# Nanobody design against a bacterial acylphosphatase

The target was a bacterial acylphosphatase, a small enzyme that hydrolyses acyl phosphates. Its site comprised loop residues Q14 to W17, D67, L68 and G92, helix residues F18, R19, E20, R24 and E27, and strand residues N38 and V90.

Target sequence: MAERRCWFVSGRVQGVWFRECTRREAERLGGLTGWVKNLPDGRVQVLAEGATDRLDALRLFLGEGPDLAAVERVMEASPPTTAGLEGFRVTG

The binder was a nanobody (VHH), numbered sequentially along its chain, as is the target.

Starting sequence: QVQLQESGGGLVQPGGSLRLSCAASGDVLSILALGWYRQSPGKQRELVATINAETGRKHVYSVKGRFTISRENAKNAWYLQMNSLKPEDTGVYYCHAELKLAPDSWGQGTQVTVSS

Backbone model:
Amino acid sequence: MAERRCWFVSGRVQGVWFRECTRREAERLGGLTGWVKNLPDGRVQVLAEGATDRLDALRLFLGEGPDLAAVERVMEASPPTTAGLEGFRVTG
Amino acid sequence: QVQLQESGGGLVQPGGSLRLSCAASGDVLSILALGWYRQSPGKQRELVATINAETGRKHVYSVKGRFTISRENAKNAWYLQMNSLKPEDTGVYYCHAELKLAPDSWGQGTQVTVSS
Repeated sequence: MAERRCWFVSGRVQGVWFRECTRREAERLGGLTGWVKNLPDGRVQVLAEGATDRLDALRLFLGEGPDLAAVERVMEASPPTTAGLEGFRVTG
Repeated sequence: QVQLQESGGGLVQPGGSLRLSCAASGDVLSILALGWYRQSPGKQRELVATINAETGRKHVYSVKGRFTISRENAKNAWYLQMNSLKPEDTGVYYCHAELKLAPDSWGQGTQVTVSS
């Protein structure tokens, strides 16, 4: 049963490969679709859809981030009702 | 948008050296971070080396000091110097740029083959 989640990630998370590392982790975990993008306010937004256990694992990754990142907060929010997610992509 | 063009790949004997080059064009001021990834057969792309565009801070992953990344700002270019090459370094090497508010830019890839 697929579930959809949305997170906002705060801290030093832009310019540190966060988006690509998130895409790679989603691919490594498997069974996840969605996207990751930079926001103008300096945060990173992640949308993911998949099984609960894969989403929980991705959430743990987001709390740590890549080596060069300094994650301060991960905040879950209501996911947008976007249809037709294909793969897991860096979109912005 | 930013376009990236790699060069410098090829066939080399173990212990040899190669220098990969990446030239960037377009909206180069939007680059937040730049670097190199590689993809070995049957594996995911992995980050090899990176430079933060604002601070110039460099980081090199997993190659025990054999690779060095550098940047030439005047040419909007960066380089991966690969020394003491081993067969496990064989793969397709991609230059990569993290952009401010756009998807990442990738080069087309350049093949590096290390064989005796």

All structures and outcomes here were computed, and no affinity was measured. Each trial was compared with the parent sequence, meaning the best design up to that point.

Trial 1. L99H, in CDR3, came out far behind in the prediction. L99 had hydrogen-bonded to target R19 through its backbone, and with histidine the nanobody could not be placed reliably. Histidine has the same backbone groups, so its ring may have disturbed the loop's shape.

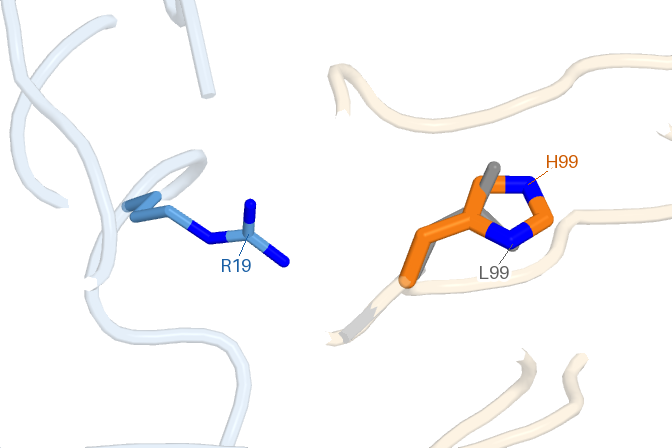
L99H near target R19, with the old side chain gray, the new one orange and the target blue. Only one of the repeated predictions is pictured each time, with dashes for its possible hydrogen bonds; the text goes by what most predictions agree on, which may be fewer bonds.

Trial 2. E98R, in CDR3, was predicted to bind much worse. E98 had formed a salt bridge with target R19 and hydrogen bonds to the target backbone at G15, V16 and W17. The variant had no dependable binding geometry. Arginine probably repelled R19 and could not replace a carboxylate as an acceptor for backbone NH groups.

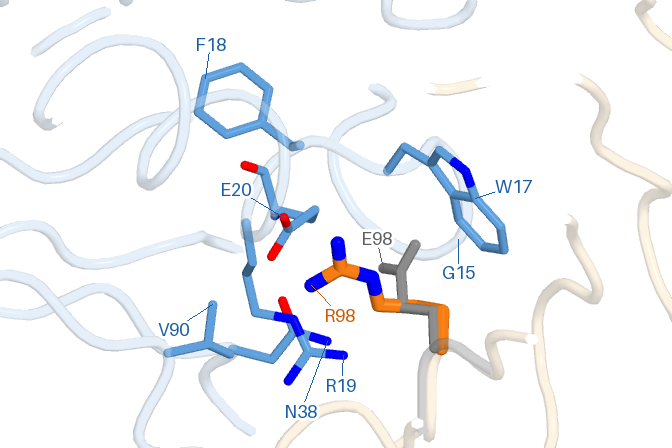
E98R laid onto the parent's pose, near target G15, W17, R19 and E20.

Trial 3. The predicted effect of A33F, in CDR1, was strongly negative. The alanine methyl had rested against target G15 and W17, whereas phenylalanine left the complex poorly defined. There was probably too little room for a larger side chain.

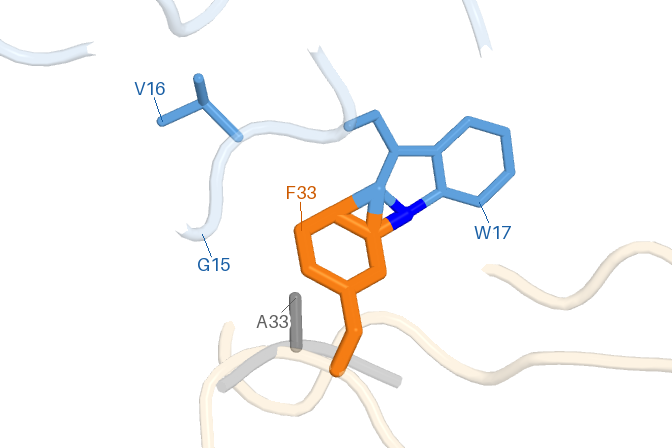
A33F beside target G15, V16 and W17.

Trial 4. T50Y, in CDR2, scored far below the parent sequence. T50 had lain against target W17, and no convincing complex emerged with tyrosine. Aromatic rings can stack favorably, but this one likely crowded the space that the tryptophan occupied.

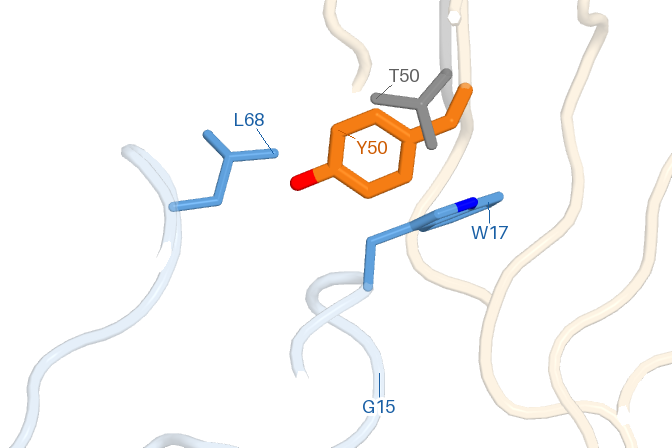
T50Y with target G15, W17 and L68.

Trial 5. E98D/D104N, both in CDR3, came out ahead in the prediction and became the parent sequence. The shorter D98 kept the salt bridge to target R19 and the hydrogen bonds to the V16 and W17 backbone, lost the one to G15, and now lay against W17. N104 exchanged a salt bridge with R19 for a hydrogen bond and removed a negative charge close to target E20, plausibly easing repulsion. Elsewhere, binder Y61 met target D67, the binder's L99 backbone bonded to target N38, and binder N52 lost its bond to G15. This trial alone could not divide the credit between the substitutions.

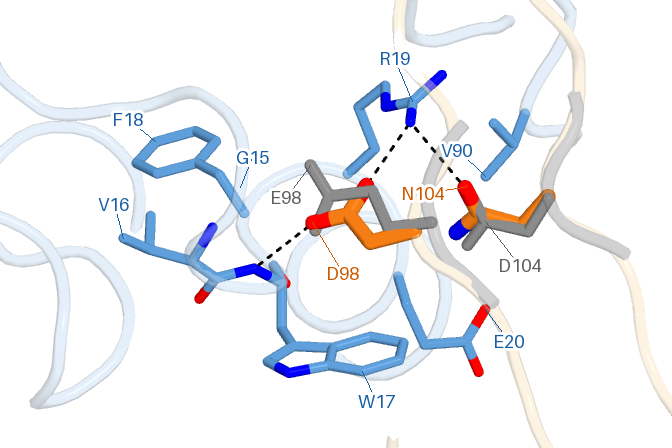
E98D/D104N with target V16, W17, R19 and E20.

Trial 6. T50M was predicted to bind much worse. In the current parent, T50 both touched and hydrogen-bonded to target W17. Methionine reached target V16 and L68 as well as W17 but had no hydroxyl for that bond, and binder D98 lost its bond to the V16 backbone. As with tyrosine, the extra bulk may have upset the fit around W17.

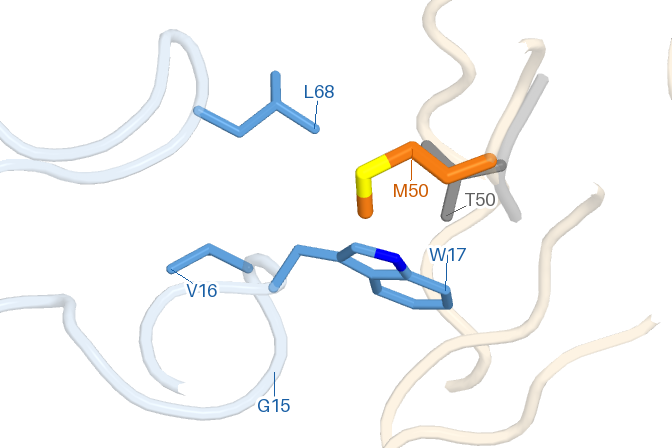
T50M among target V16, W17 and L68.

Trial 7. L99S scored above the parent sequence and was carried forward. Serine kept leucine's backbone hydrogen bonds to target R19 and N38, while binder L101 drew away from target N38, L39 and P40. The contacts did not explain the gain, though a small polar side chain may have suited the CDR3 conformation.

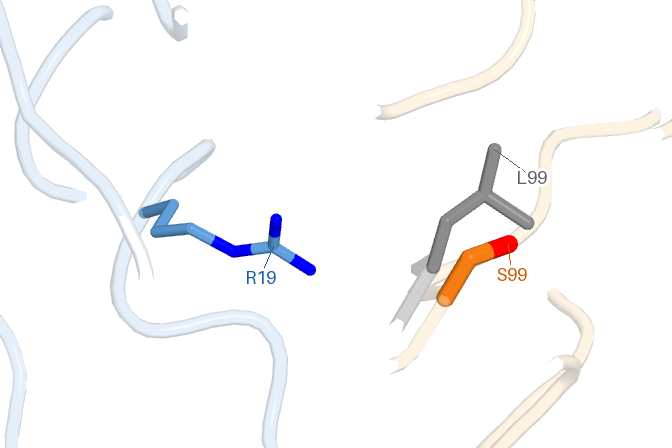
L99S next to target R19.

Trial 8. L29F/P103A, in CDR1 and CDR3 respectively, fell far behind in the prediction. Position 29 had no persistent target contact with either side chain. P103 had rested on target V90, whereas alanine touched T91 instead. Losing proline's rigidity may have loosened CDR3, but an indirect effect of F29 could not be excluded.

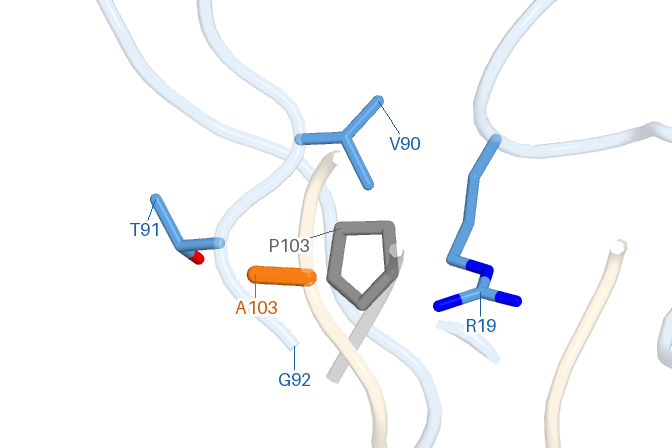
P103A near target R19, V90, T91 and G92.

Trial 9. S99A had a large negative predicted effect. Alanine retained the backbone hydrogen bond to target R19 but lost the one to N38. Smallness was evidently not enough at this position, and the serine hydroxyl may have helped hold the backbone in its bonding arrangement.

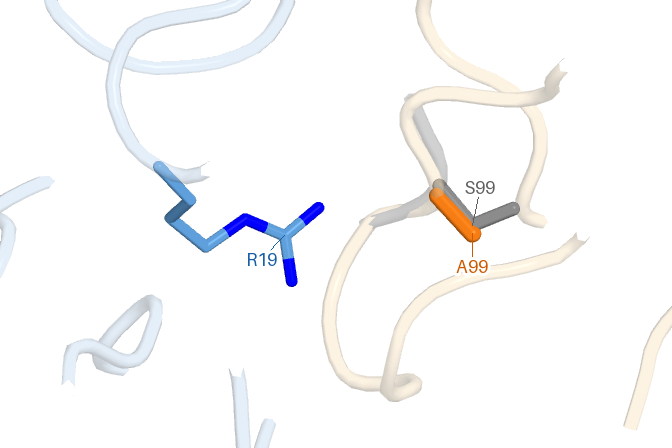
S99A beside target R19.

Trial 10. L34H/K100R, in CDR1 and CDR3, scored far below the parent sequence. L34 had only grazed target W17, and K100 target N38, yet the variant could not be positioned with confidence. Position 34 usually points into a nanobody's core, where histidine could be disruptive, but neither substitution was tested alone.

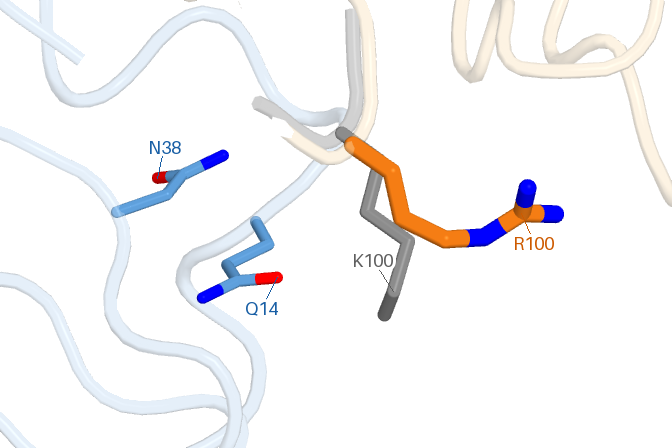
K100R laid onto the parent's pose, near target Q14 and N38.

Trial 11. L34Y/A102K, again spanning CDR1 and CDR3, was predicted to bind much worse. The original residues had made only marginal contact, with target W17 and G92 respectively, and the variant lacked a well-defined complex. A ring at position 34 was common to this trial and the previous one, suggesting a problem there, although the added lysine could also have been responsible.

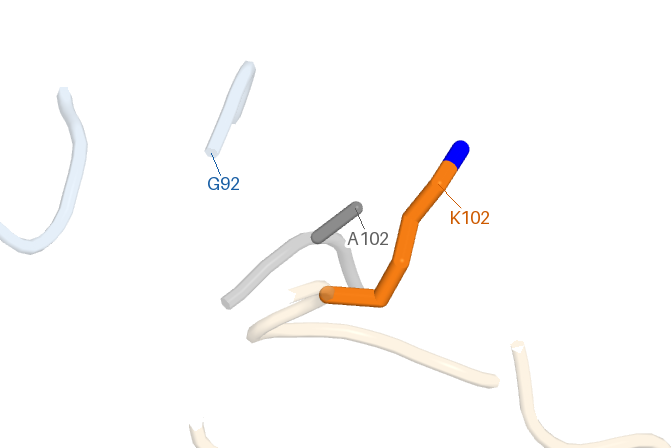
A102K laid onto the parent's pose, near target G92.

Trial 12. R57P, in CDR2, came out far behind in the prediction. Neither residue made lasting contact with the target. However, binder Y37 and L47 lost touch with target W17 and binder H59 with target L68, while new contacts formed elsewhere. Proline restricts the backbone and lacks an amide hydrogen, so it may have distorted CDR2 and shifted the whole interface.

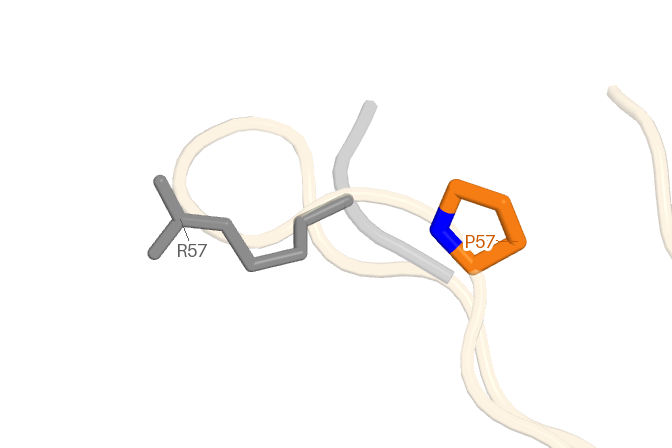
R57P, with the old binder laid onto the new pose and no target residue close enough to draw.

Trial 13. L101Y, in CDR3, scored about level with the parent sequence, which was retained. Like leucine, tyrosine hydrogen-bonded to target R19 through its backbone. The ring added no steady contact, consistent with the neutral prediction.

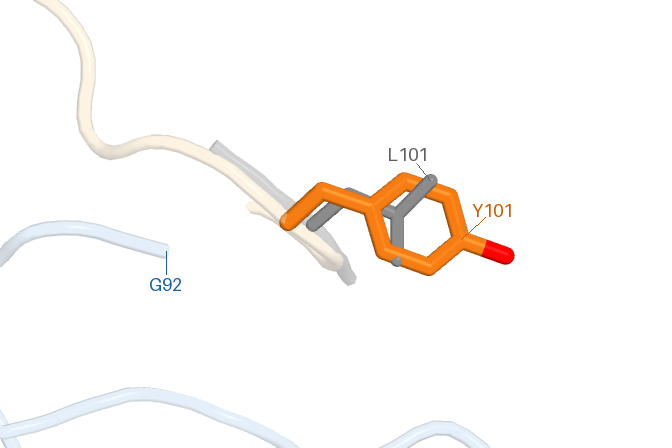
L101Y near target G92.

Trial 14. For D98E/L101V, the predicted effect was strongly negative. D98 had engaged target G15, V16, W17 and R19, and the L101 backbone had bonded to R19, but the variant yielded no trustworthy arrangement. A longer acid and a β-branched valine could each have strained CDR3, and this trial did not separate them.

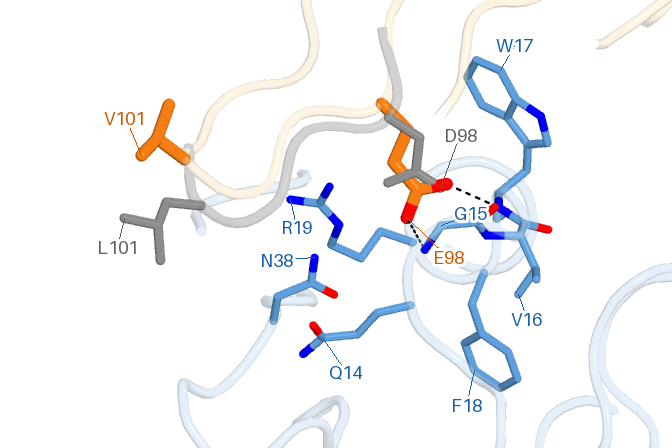
D98E/L101V with target G15, V16, W17, R19 and N38.

Trial 15. L101F was predicted to bind worse. Phenylalanine lay against target N38 and P40 but lost the backbone hydrogen bond to R19. Since the similarly sized tyrosine had kept that bond at no predicted cost, losing it seemed a likelier cause than bulk.

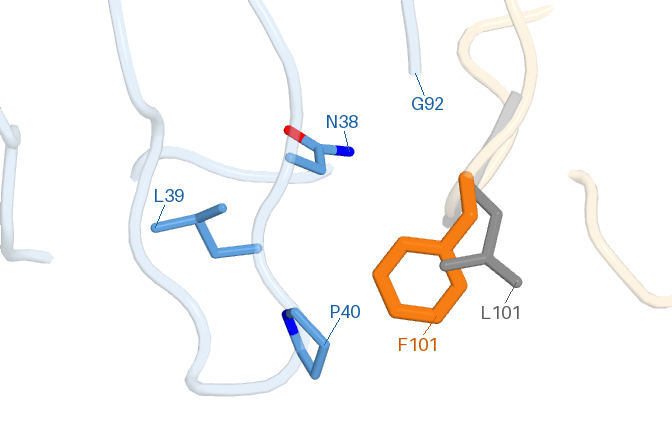
L101F with target N38, L39, P40 and G92.

Trial 16. S99A/A102L, both in CDR3, scored far below the parent sequence. A99 again lost the backbone bond to target N38. A102 had scarcely reached target G92, whereas L102 bonded to R19 through its backbone, and binder L101 returned to target N38, L39 and P40. These additions did not make up for S99A, which had already carried a large predicted cost alone.

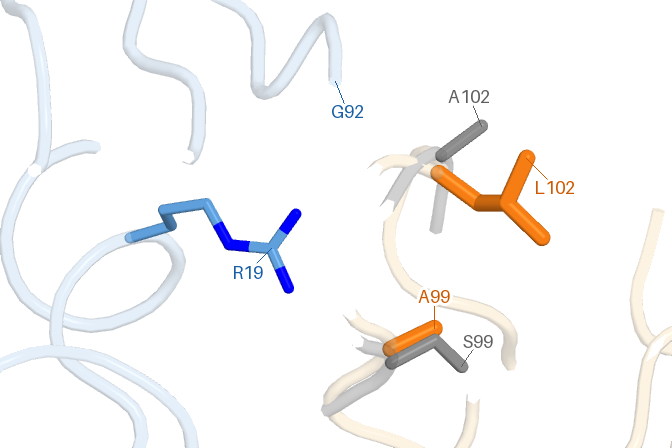
S99A/A102L near target R19 and G92.

Trial 17. A33T came out far behind in the prediction. Alanine had sat against target W17, and with threonine no reliable binding mode was found. Together with A33F, this suggested a space too tight for even a modest enlargement.

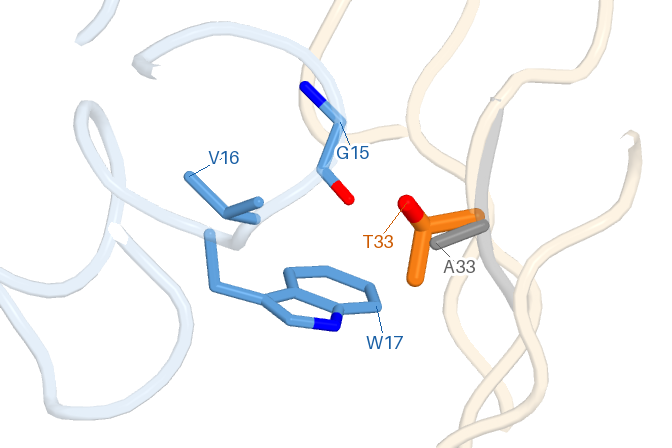
A33T laid onto the parent's pose, beside target G15, V16 and W17.

Trial 18. S99P/L101F had a large negative predicted effect. P99 kept the backbone bond to target R19 but lost the one to N38, while F101 again traded its R19 bond for contact with target N38 and P40. Binder Q44 also lost its hydrogen bond to target E27, and binder L47 its contact with W17. The drop exceeded that for L101F alone, suggesting that proline added to the cost.

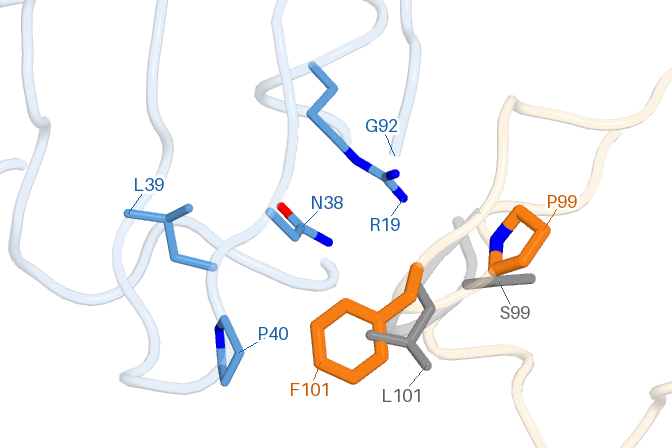
S99P/L101F with target R19, N38 and P40.

Trial 19. D98E was predicted to bind much worse. Glutamate kept the salt bridge to target R19 and the bonds to the V16 and W17 backbone, and added one to G15. Binder L101 again met target N38, L39 and P40. These contacts did not account for the loss, though the extra methylene may have displaced CDR3. This single reversal supported a real contribution from D98, at least alongside S99 and N104.

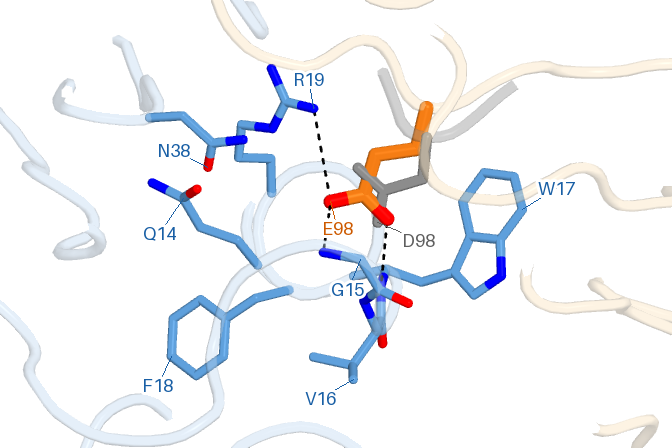
D98E with target G15, V16, W17 and R19.

The best design overall was that of trial 7, carrying E98D/L99S/D104N. It scored far above the starting sequence, although its modelled interface was only moderately confident.

Final sequence: QVQLQESGGGLVQPGGSLRLSCAASGDVLSILALGWYRQSPGKQRELVATINAETGRKHVYSVKGRFTISRENAKNAWYLQMNSLKPEDTGVYYCHADSKLAPNSWGQGTQVTVSS

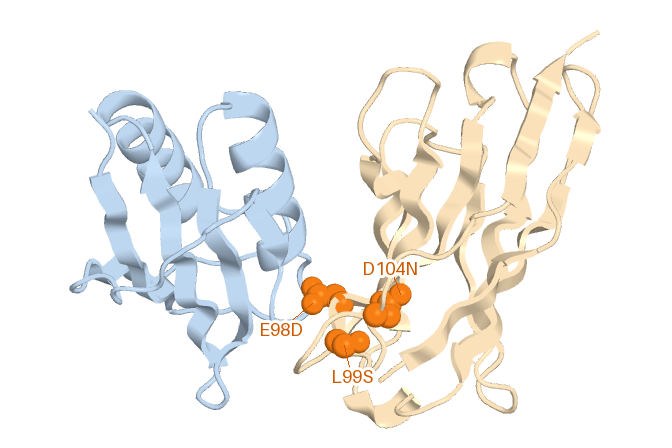
The whole final complex, with the target pale blue, the binder pale orange and the side chains changed from the start as orange spheres.

The predictions favored a binder built around target W17 and R19. Binder A33, Y37, L47, T50 and H96 surrounded W17, with a very small side chain preferred at 33 and a small hydroxyl-bearing one at 50. Position 98 did best with a short acid that paired with R19 and accepted hydrogen bonds from the V16 and W17 backbone. Serine was preferred at 99, where the backbone bonded to R19 and N38. Leucine or tyrosine served at 101, both keeping the backbone bond to R19. Neutral N104 near target E20 and P103 against target V90 belonged to the best design, but neither was tested in isolation. At the edges, binder L32 met target Q14 and G15, Q44 met E27, R45 met R24, H59 met L68, and Y61 met D67.

The predictions disfavored added bulk at 33 or 50, a positive charge or longer acid at 98, replacement of S99, phenylalanine at 101 and proline at 57. Rings at 34 were also suspect, though tried only in combination. Extra contacts did not by themselves improve the prediction, and preserving the fit around W17 and the CDR3 backbone bonds appeared to matter more.